# Mutating a nanobody against an FeS cluster biogenesis domain-containing protein

## The starting design

The starting design was a 113-residue nanobody (VHH), modelled on an FeS cluster biogenesis domain-containing protein, or possibly one domain of it. All structures and binding effects described here were calculated, and none was measured. Residues are numbered sequentially along each chain, without an antibody numbering scheme.

Target sequence: MRLKERELITVYLKKHLVTENSDGDETIIYSDKSVELKMNVQNAGGTVNAQIYGMRLPYIKACKYQGLVIKEGENELDGLCVFVESEDRPDYHIQSIQTFSTHLNIMIERL

Starting nanobody: QVQLVESGGGLVQPGRSLRLSCAASGYEIIYAAMAWYRQAPGKQRELVASIVSSGSTKYADSVKGRFTISRDNGKNTVYLQMNSLKPEDTAVYYCNVIFTNYWGQGTQVTVSS

Computed backbone of the complex, before any changes:
């Protein structure tokens, strides 16, 4: 599979961190640092996704990614700035990553 | 409505094992990131273990090598196997869908001679 530049949008990856909130409780947050990536981003569809996500399906995007920054097993807690600025809090988080020979399929859910 | 129900807690002697379960309903966990947290009396809540959709796991240093998080997507359930229990593990254990407000009500684990 080969992604054409015109089919890609710019998104910003923000790595997750474990930290303490103001009450001293451990929580998972997003780093202020961002990494610029290019992805194909489409609405999720199909009967399998409808069965898995149900009423959440309108908040799911299906992405295709060709690159080395995101890896299955490493980035499933990370956030993405998709329709917000790189300095903003992520508007999506990664749900799942599936590795194929030429690309990753990445399912993301709106925060 | 989403519901997480923890079970399997109890009173045990040091060195023994317990297995906690977190059964989810109203939410499919197959692609979710799931966590166990614990809170001891008078202490802040700490992250104990997490598991992501790919099956990759992470653990707090205090439990590495003793605790194992796992999931059974067919039963929509997450587990925490707790081996070699210590008095320091005494706490209420909570299951959570990471990046959501979905929490269980907790299950008490007490490790005492």
């Amino acid at each position: 599979m080969r992604l054409k530049e015109r089919e890609l949008i710019t998104v910003y990856l923000k790595k997750h961190l474990v930290t303490e909130n103001s009450d001293g409780d451990e929580t998972i947050i997003y780093s202020d640092k961002s990494v610029e990536l290019k992805m194909n981003v489409q609405n999720a569809g199909g009967t399998v996704n409808a069965q898995i996500y149900g009423m959440r399906l309108p908040y799911i995007k299906a992405c295709k990614y060709q690159g080395l920054v995101i890896k299955e097993g490493e980035n499933e807690l990370d956030g993405l700035c998709v329709f917000v600025e790189s300095e903003d809090r992520p508007d999506y988080h990664i749900q799942s990553i599936q590795t194929f020979s030429t690309h990753l399929n990445i399912m993301i859910e709106r925060l | 409505q989403v519901q997480l129900v923890e079970s399997g807690g109890g009173l045990v002697q040091p060195g023994r094992s317990l297995r906690l379960s977190c059964a989810a309903s109203g939410y499919e966990i197959i692609y979710a990131a799931m966590a166990w947290y614990r809170q001891a009396p008078g202490k802040q809540r700490e992250l104990v273990a997490s598991i992501v959709s790919s099956g990759s796991t992470k653990y707090a240093d205090s439990v590495k090598g003793r605790f194992t998080i796992s999931r059974d997507n067919g039963k929509n359930t997450v587990y925490l196997q707790m081996n070699s229990l210590k008095p320091e593990d005494t706490a209420v254990y909570y299951c959570n869908v990471i990046f959501t407000n979905y929490w269980g009500q907790g299950t008490q684990v007490t490790v005492s001679s």

All three binding loops touched the target. In CDR1, Y27 met target R56, while E28, I30 and Y31 gathered around target I52 on a helix. CDR2 made hydrogen bonds through S53, S54, S56 and K58, and rested V52 against target E76 and L77. In CDR3, I98 and F99 covered target I28 and L77. Framework residues 44 to 47 ran alongside target residues 23 to 26.

Each candidate carried one mutation and was compared with the baseline, the best design up to that point.

## F99→Y

Mutating F99 to tyrosine in CDR3 was predicted to destabilize the complex greatly. Both rings lay against target I28, Y30, L77 and H93, and tyrosine added a hydrogen bond to the L77 backbone. These contacts do not explain the loss, though partly burying a hydroxyl may have cost more than the new bond repaid.

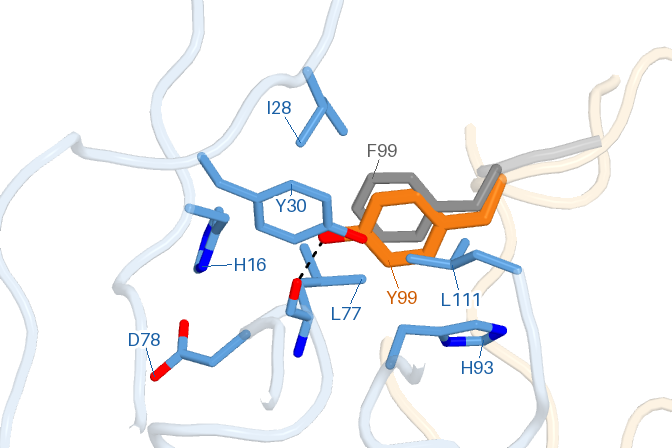
F99→Y near target I28, Y30, L77 and H93, with the old side chain in gray, the new one in orange and target residues in blue. The close-ups each come from a single predicted structure, whose polar contacts are dashed; some don't hold up in repeat predictions, and the text doesn't count them.

## S56→R

With S56→R in CDR2, the modelled interaction got much weaker. Serine had sat against target G73 and hydrogen-bonded to its backbone, whereas the arginine candidate could not be placed reliably. A long, charged side chain may fit poorly where the two chains approach so closely.

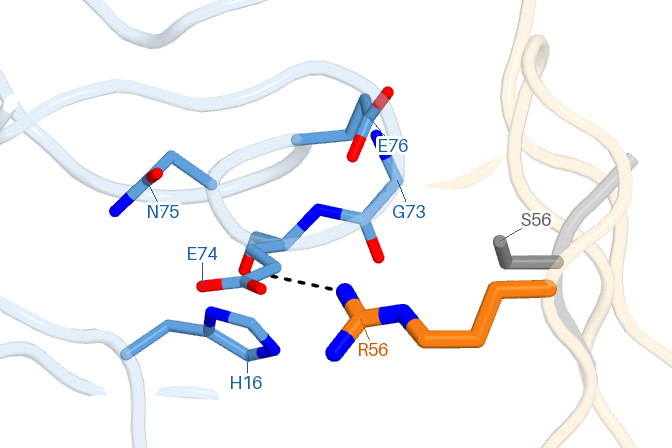
S56→R beside target H16, G73, E74 and E76.

## S56→E

The S56→E candidate was far inferior by the score. It too lacked a trustworthy binding position, so the serine's bond to target G73 had no identifiable replacement. Nearby target acids might repel glutamate, but the loss with both charges suggests that size mattered more than sign.

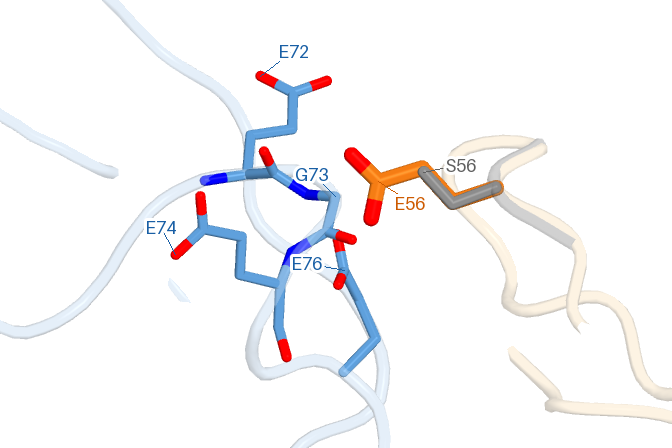
S56→E laid onto the baseline pose, near target E72, G73, E74 and E76.

## I30→M

In CDR1, I30→M was expected to reduce affinity. Isoleucine had leaned on target I52, but methionine found no lasting contact, and binder E28 lost I52 too. Binder Y31 gained a backbone hydrogen bond to target Q95 and binder F99 reached target L111, apparently without making up the difference. A flexible chain may hold this spot less well than a branched one.

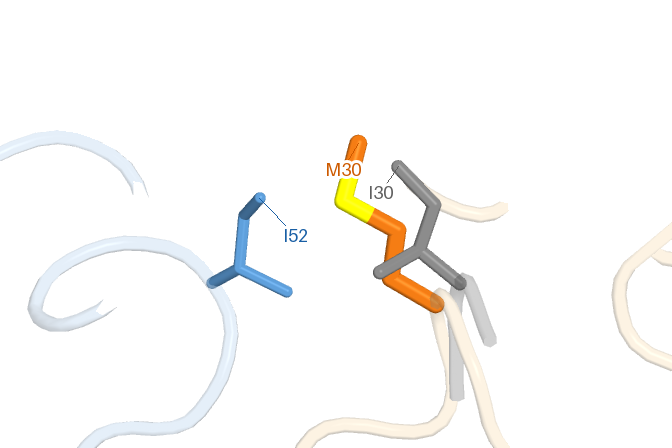
I30→M next to target I52.

## I30→A

Shortening the same residue, I30→A, also weakened the modelled interaction. Alanine did not stay in touch with the target. The gains and losses seen with methionine recurred, and binder Y31 additionally left target S96. Together, the two candidates suggest that isoleucine's shape helped seat CDR1 on the helix.

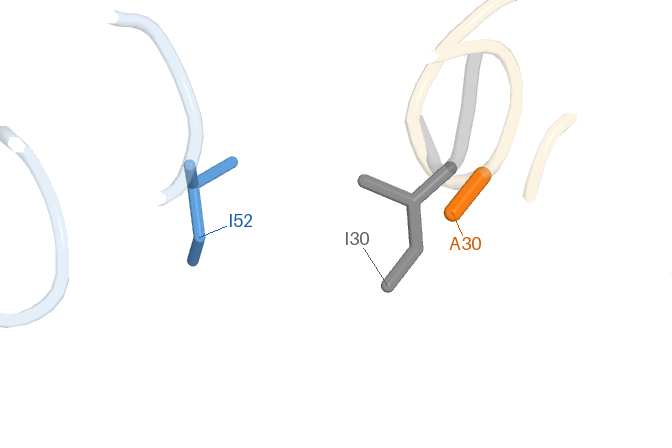
I30→A next to target I52.

## S53→I

A large drop in predicted affinity followed S53→I in CDR2. Serine had hydrogen-bonded to the backbone of target Q95 and nestled against target S96, but with isoleucine the nanobody's placement became uncertain. The bulkier side chain has no hydroxyl and may have crowded this target strand.

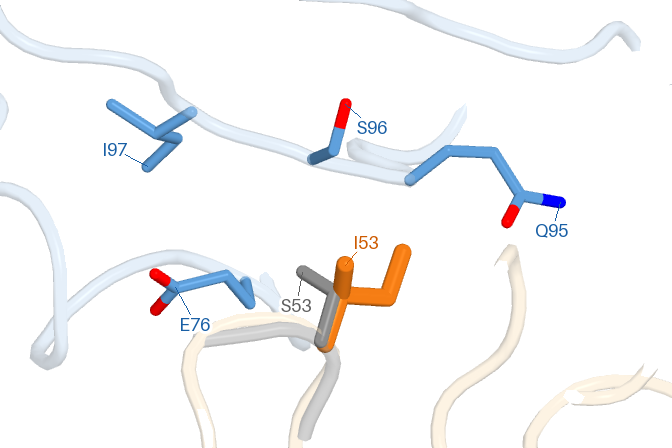
S53→I laid onto the baseline pose, near target E76, Q95, S96 and I97.

## S53→L

The S53→L mutation was predicted to be strongly destabilizing. The nanobody adopted a different pose, in which leucine only grazed target L17, having given up the serine's contacts with target Q95 and S96. As with isoleucine, the original site seemed unable to take a large hydrophobic group.

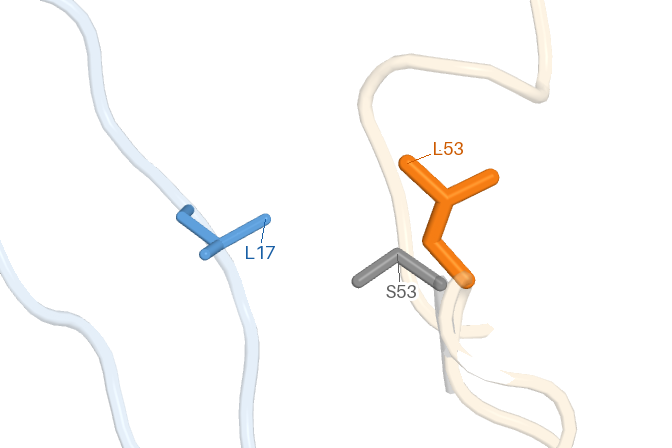
S53→L near target L17, with the old binder laid onto the new pose.

## Y27→F

By the score, Y27→F in CDR1 was far inferior to the baseline. Tyrosine had both stacked against target R56 and hydrogen-bonded to it, while the phenylalanine candidate gave no dependable pose. These residues differ only by a hydroxyl, which points to the hydrogen bond as an important anchor.

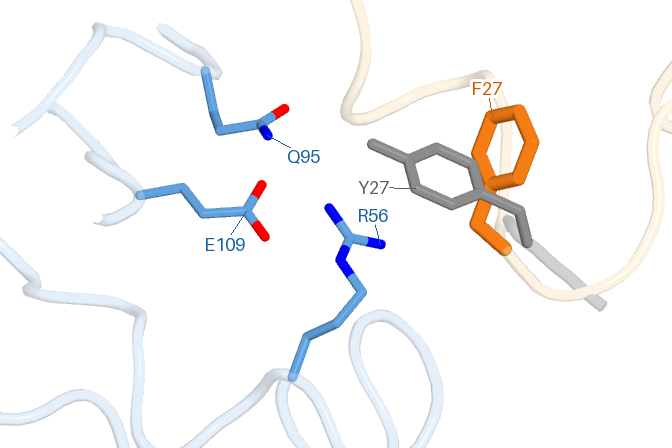
Y27→F laid onto the baseline pose, near target R56, Q95 and E109.

## I98→V

Trimming CDR3 with I98→V was expected to reduce affinity. Valine still touched target I28 and L77, but neighboring binder F99 lost target H93, while binder R45 gained a hydrogen bond to the backbone of target E26. With one carbon fewer, valine probably filled the hydrophobic patch less completely.

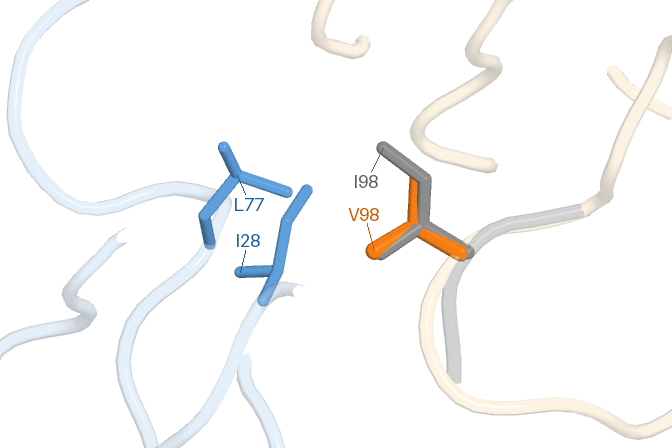
I98→V against target I28 and L77.

## Y31→N

With Y31→N in CDR1, the modelled interaction got stronger. Tyrosine had lain against target I52, Y53 and S96. Asparagine gave up I52, kept S96 and formed a hydrogen bond to Y53. A compact amide with a polar partner appeared to suit this spot better than a broad ring. This candidate became the baseline, and later candidates kept N31.

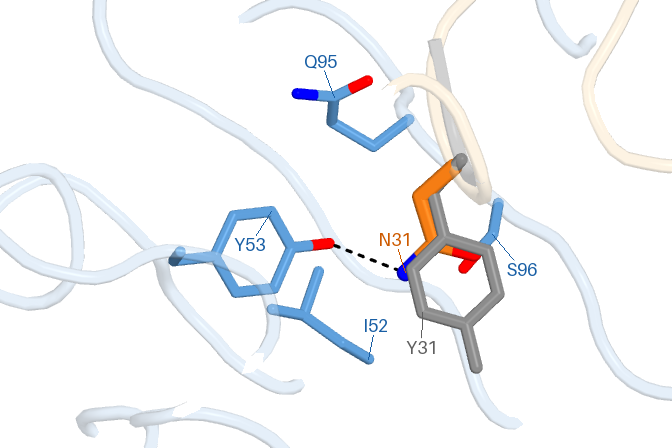
Y31→N among target I52, Y53, Q95 and S96.

## V52→T

The CDR2 mutation V52→T was expected to reduce affinity sharply. Threonine touched target E76 and L77 as valine had, but the pose shifted. Binder Y27 lost its hold on target R56, which met binder I30 and N31 instead. Binder E28 left target I52, and binder Y37 reached target E26. Swapping a methyl for a hydroxyl beside the hydrophobic L77 may have unsettled the whole fit.

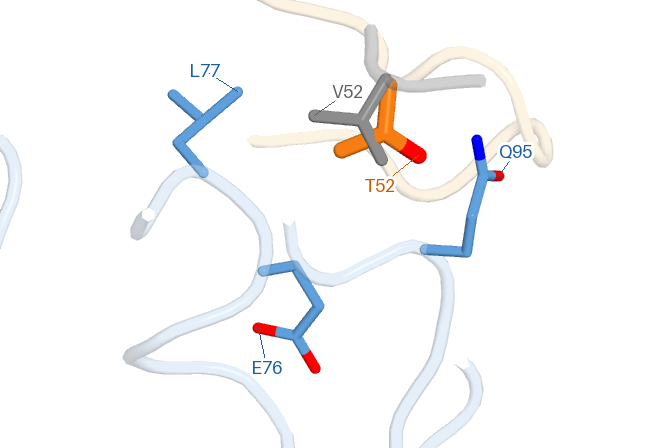
V52→T near target E76, L77 and Q95, with the old binder laid onto the new pose.

## A33→F

Enlarging a CDR1 residue with A33→F made the modelled interaction much weaker. Alanine had only brushed target L77, whereas phenylalanine pressed against target E76, L77, H93 and Q95. Binder N31 gained a backbone bond to target Q95, and binder F99 reached target L111. However, binder E28 and I30 both left target I52, and N31 lost its bond to target Y53. The ring probably wedged CDR1 away from the helix, so its added contacts came at the expense of existing ones.

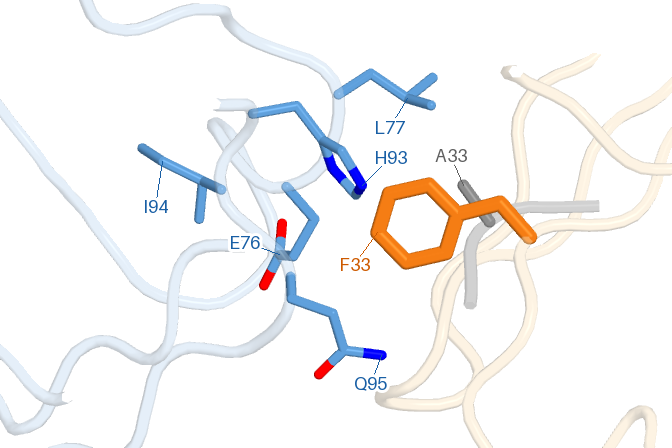
A33→F among target E76, L77, H93, I94 and Q95.

## S56→N

The S56→N candidate in CDR2 was inferior by the score. Asparagine retained both the packing on target G73 and the bond to its backbone, so the contacts offer no clear cause. The loss was smaller than with arginine or glutamate, consistent with a site that prefers a small, neutral residue.

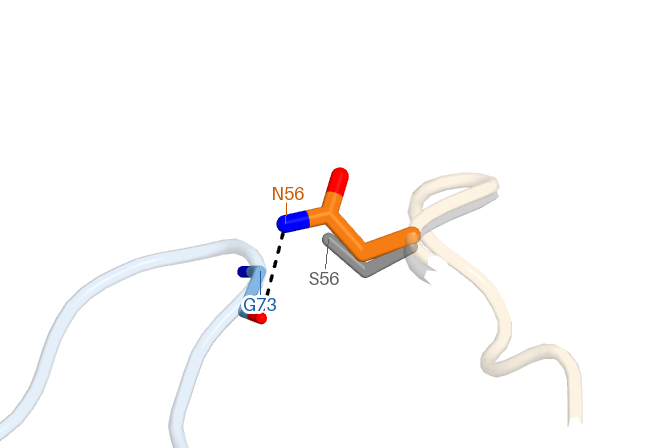
S56→N beside target G73.

## Y27→K

Placing lysine in CDR1, Y27→K, was predicted to destabilize the complex severely. No convincing pose emerged to replace the one in which tyrosine held target R56. Lysine lacks both the ring and the hydroxyl, and its positive charge would probably repel that arginine.

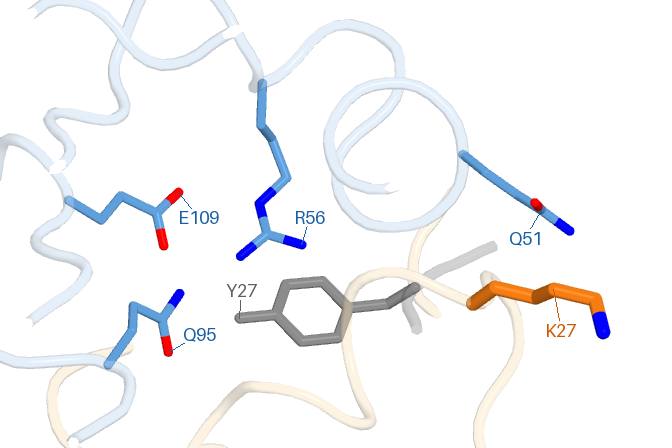
Y27→K laid onto the baseline pose, near target Q51, R56, Q95 and E109.

## F99→P

In CDR3, F99→P was expected to enhance affinity. Of the phenylalanine's partners, target I28, Y30, L77 and H93, proline kept only H93, so the contacts alone do not account for the gain. Proline restricts the backbone and may have steadied the loop. The site may also favor less bulk, which would fit the tyrosine result. This candidate became the baseline, carrying both N31 and P99.

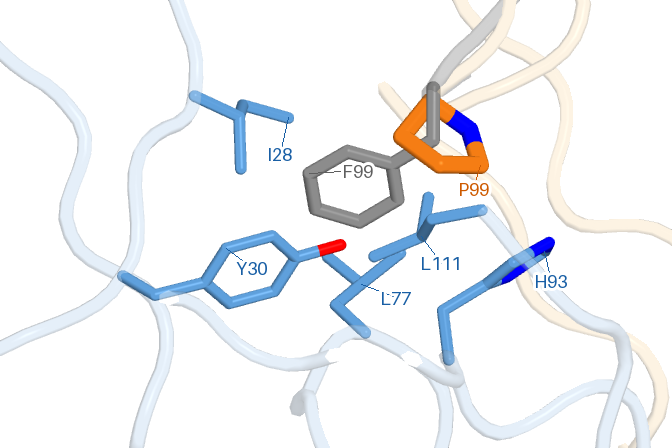
F99→P near target I28, Y30, L77, H93 and L111.

## Y27→W

Predicted affinity fell steeply with Y27→W in CDR1. Tryptophan still lay against target R56 but did not hydrogen-bond to it. Binder V2 reached that arginine and binder E28 bonded to target Q51, while binder S56 lost its bond to target G73 and binder E46 moved away from target E26. As with phenylalanine, an aromatic ring without the hydroxyl seemed insufficient.

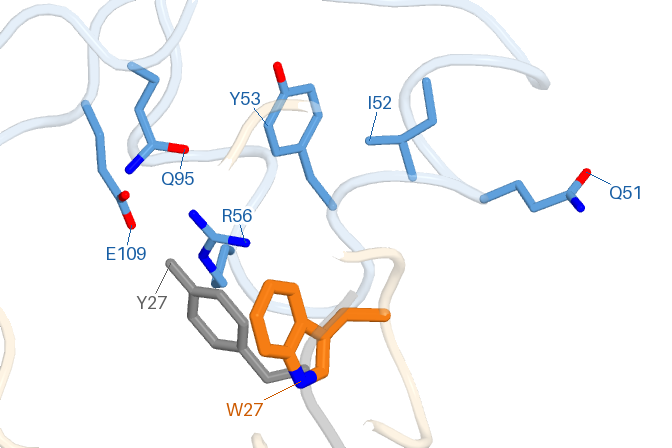
Y27→W near target Q51, I52, Y53, R56, Q95 and E109.

## The final design

The best design combined Y31→N and F99→P. It was far superior to the starting design by the score, and its interface was predicted with confidence.

Final nanobody: QVQLVESGGGLVQPGRSLRLSCAASGYEIINAAMAWYRQAPGKQRELVASIVSSGSTKYADSVKGRFTISRDNGKNTVYLQMNSLKPEDTAVYYCNVIPTNYWGQGTQVTVSS

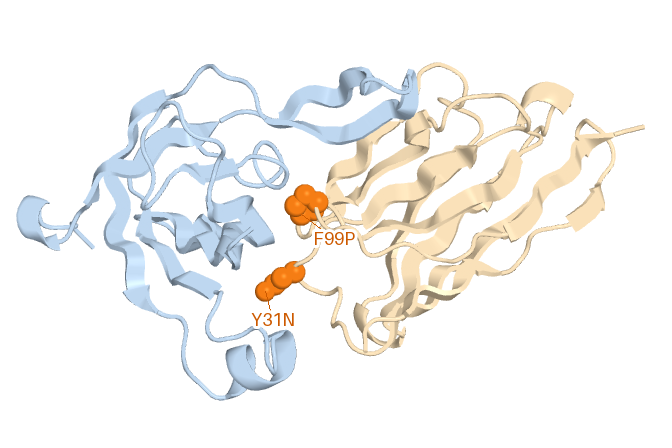
The whole final complex, with the target in pale blue, the binder in pale orange and the side chains that differ from the start as orange spheres.

## What this target wants from a binder

In CDR1, the predictions favored tyrosine at position 27, able to both pack on and hydrogen-bond to target R56. They favored isoleucine at 30 against target I52, asparagine at 31 to bond with target Y53, and a small alanine over phenylalanine at 33.

In CDR2, they favored hydrophobic valine at 52 beside target L77, and small serines at 53 and 56, bonded to the backbone of target Q95 and G73. In CDR3, isoleucine at 98 was preferred to valine for covering target I28 and L77, and proline at 99 to either aromatic residue tried.

Binder S54 and K58 also bonded to target E76 and H16, and framework R45 and L47 made backbone hydrogen bonds with target D25 and E26. None of these was mutated, so their preferences remain untested.

The predictions argued against added bulk at 33, 53 and 56, charge at 27 and 56, a hydroxyl at 52 or on the ring at 99, and removing the hydroxyl at 27. Overall, they favored compact, well-matched side chains that preserved the existing anchors over larger ones that simply touched more of the target.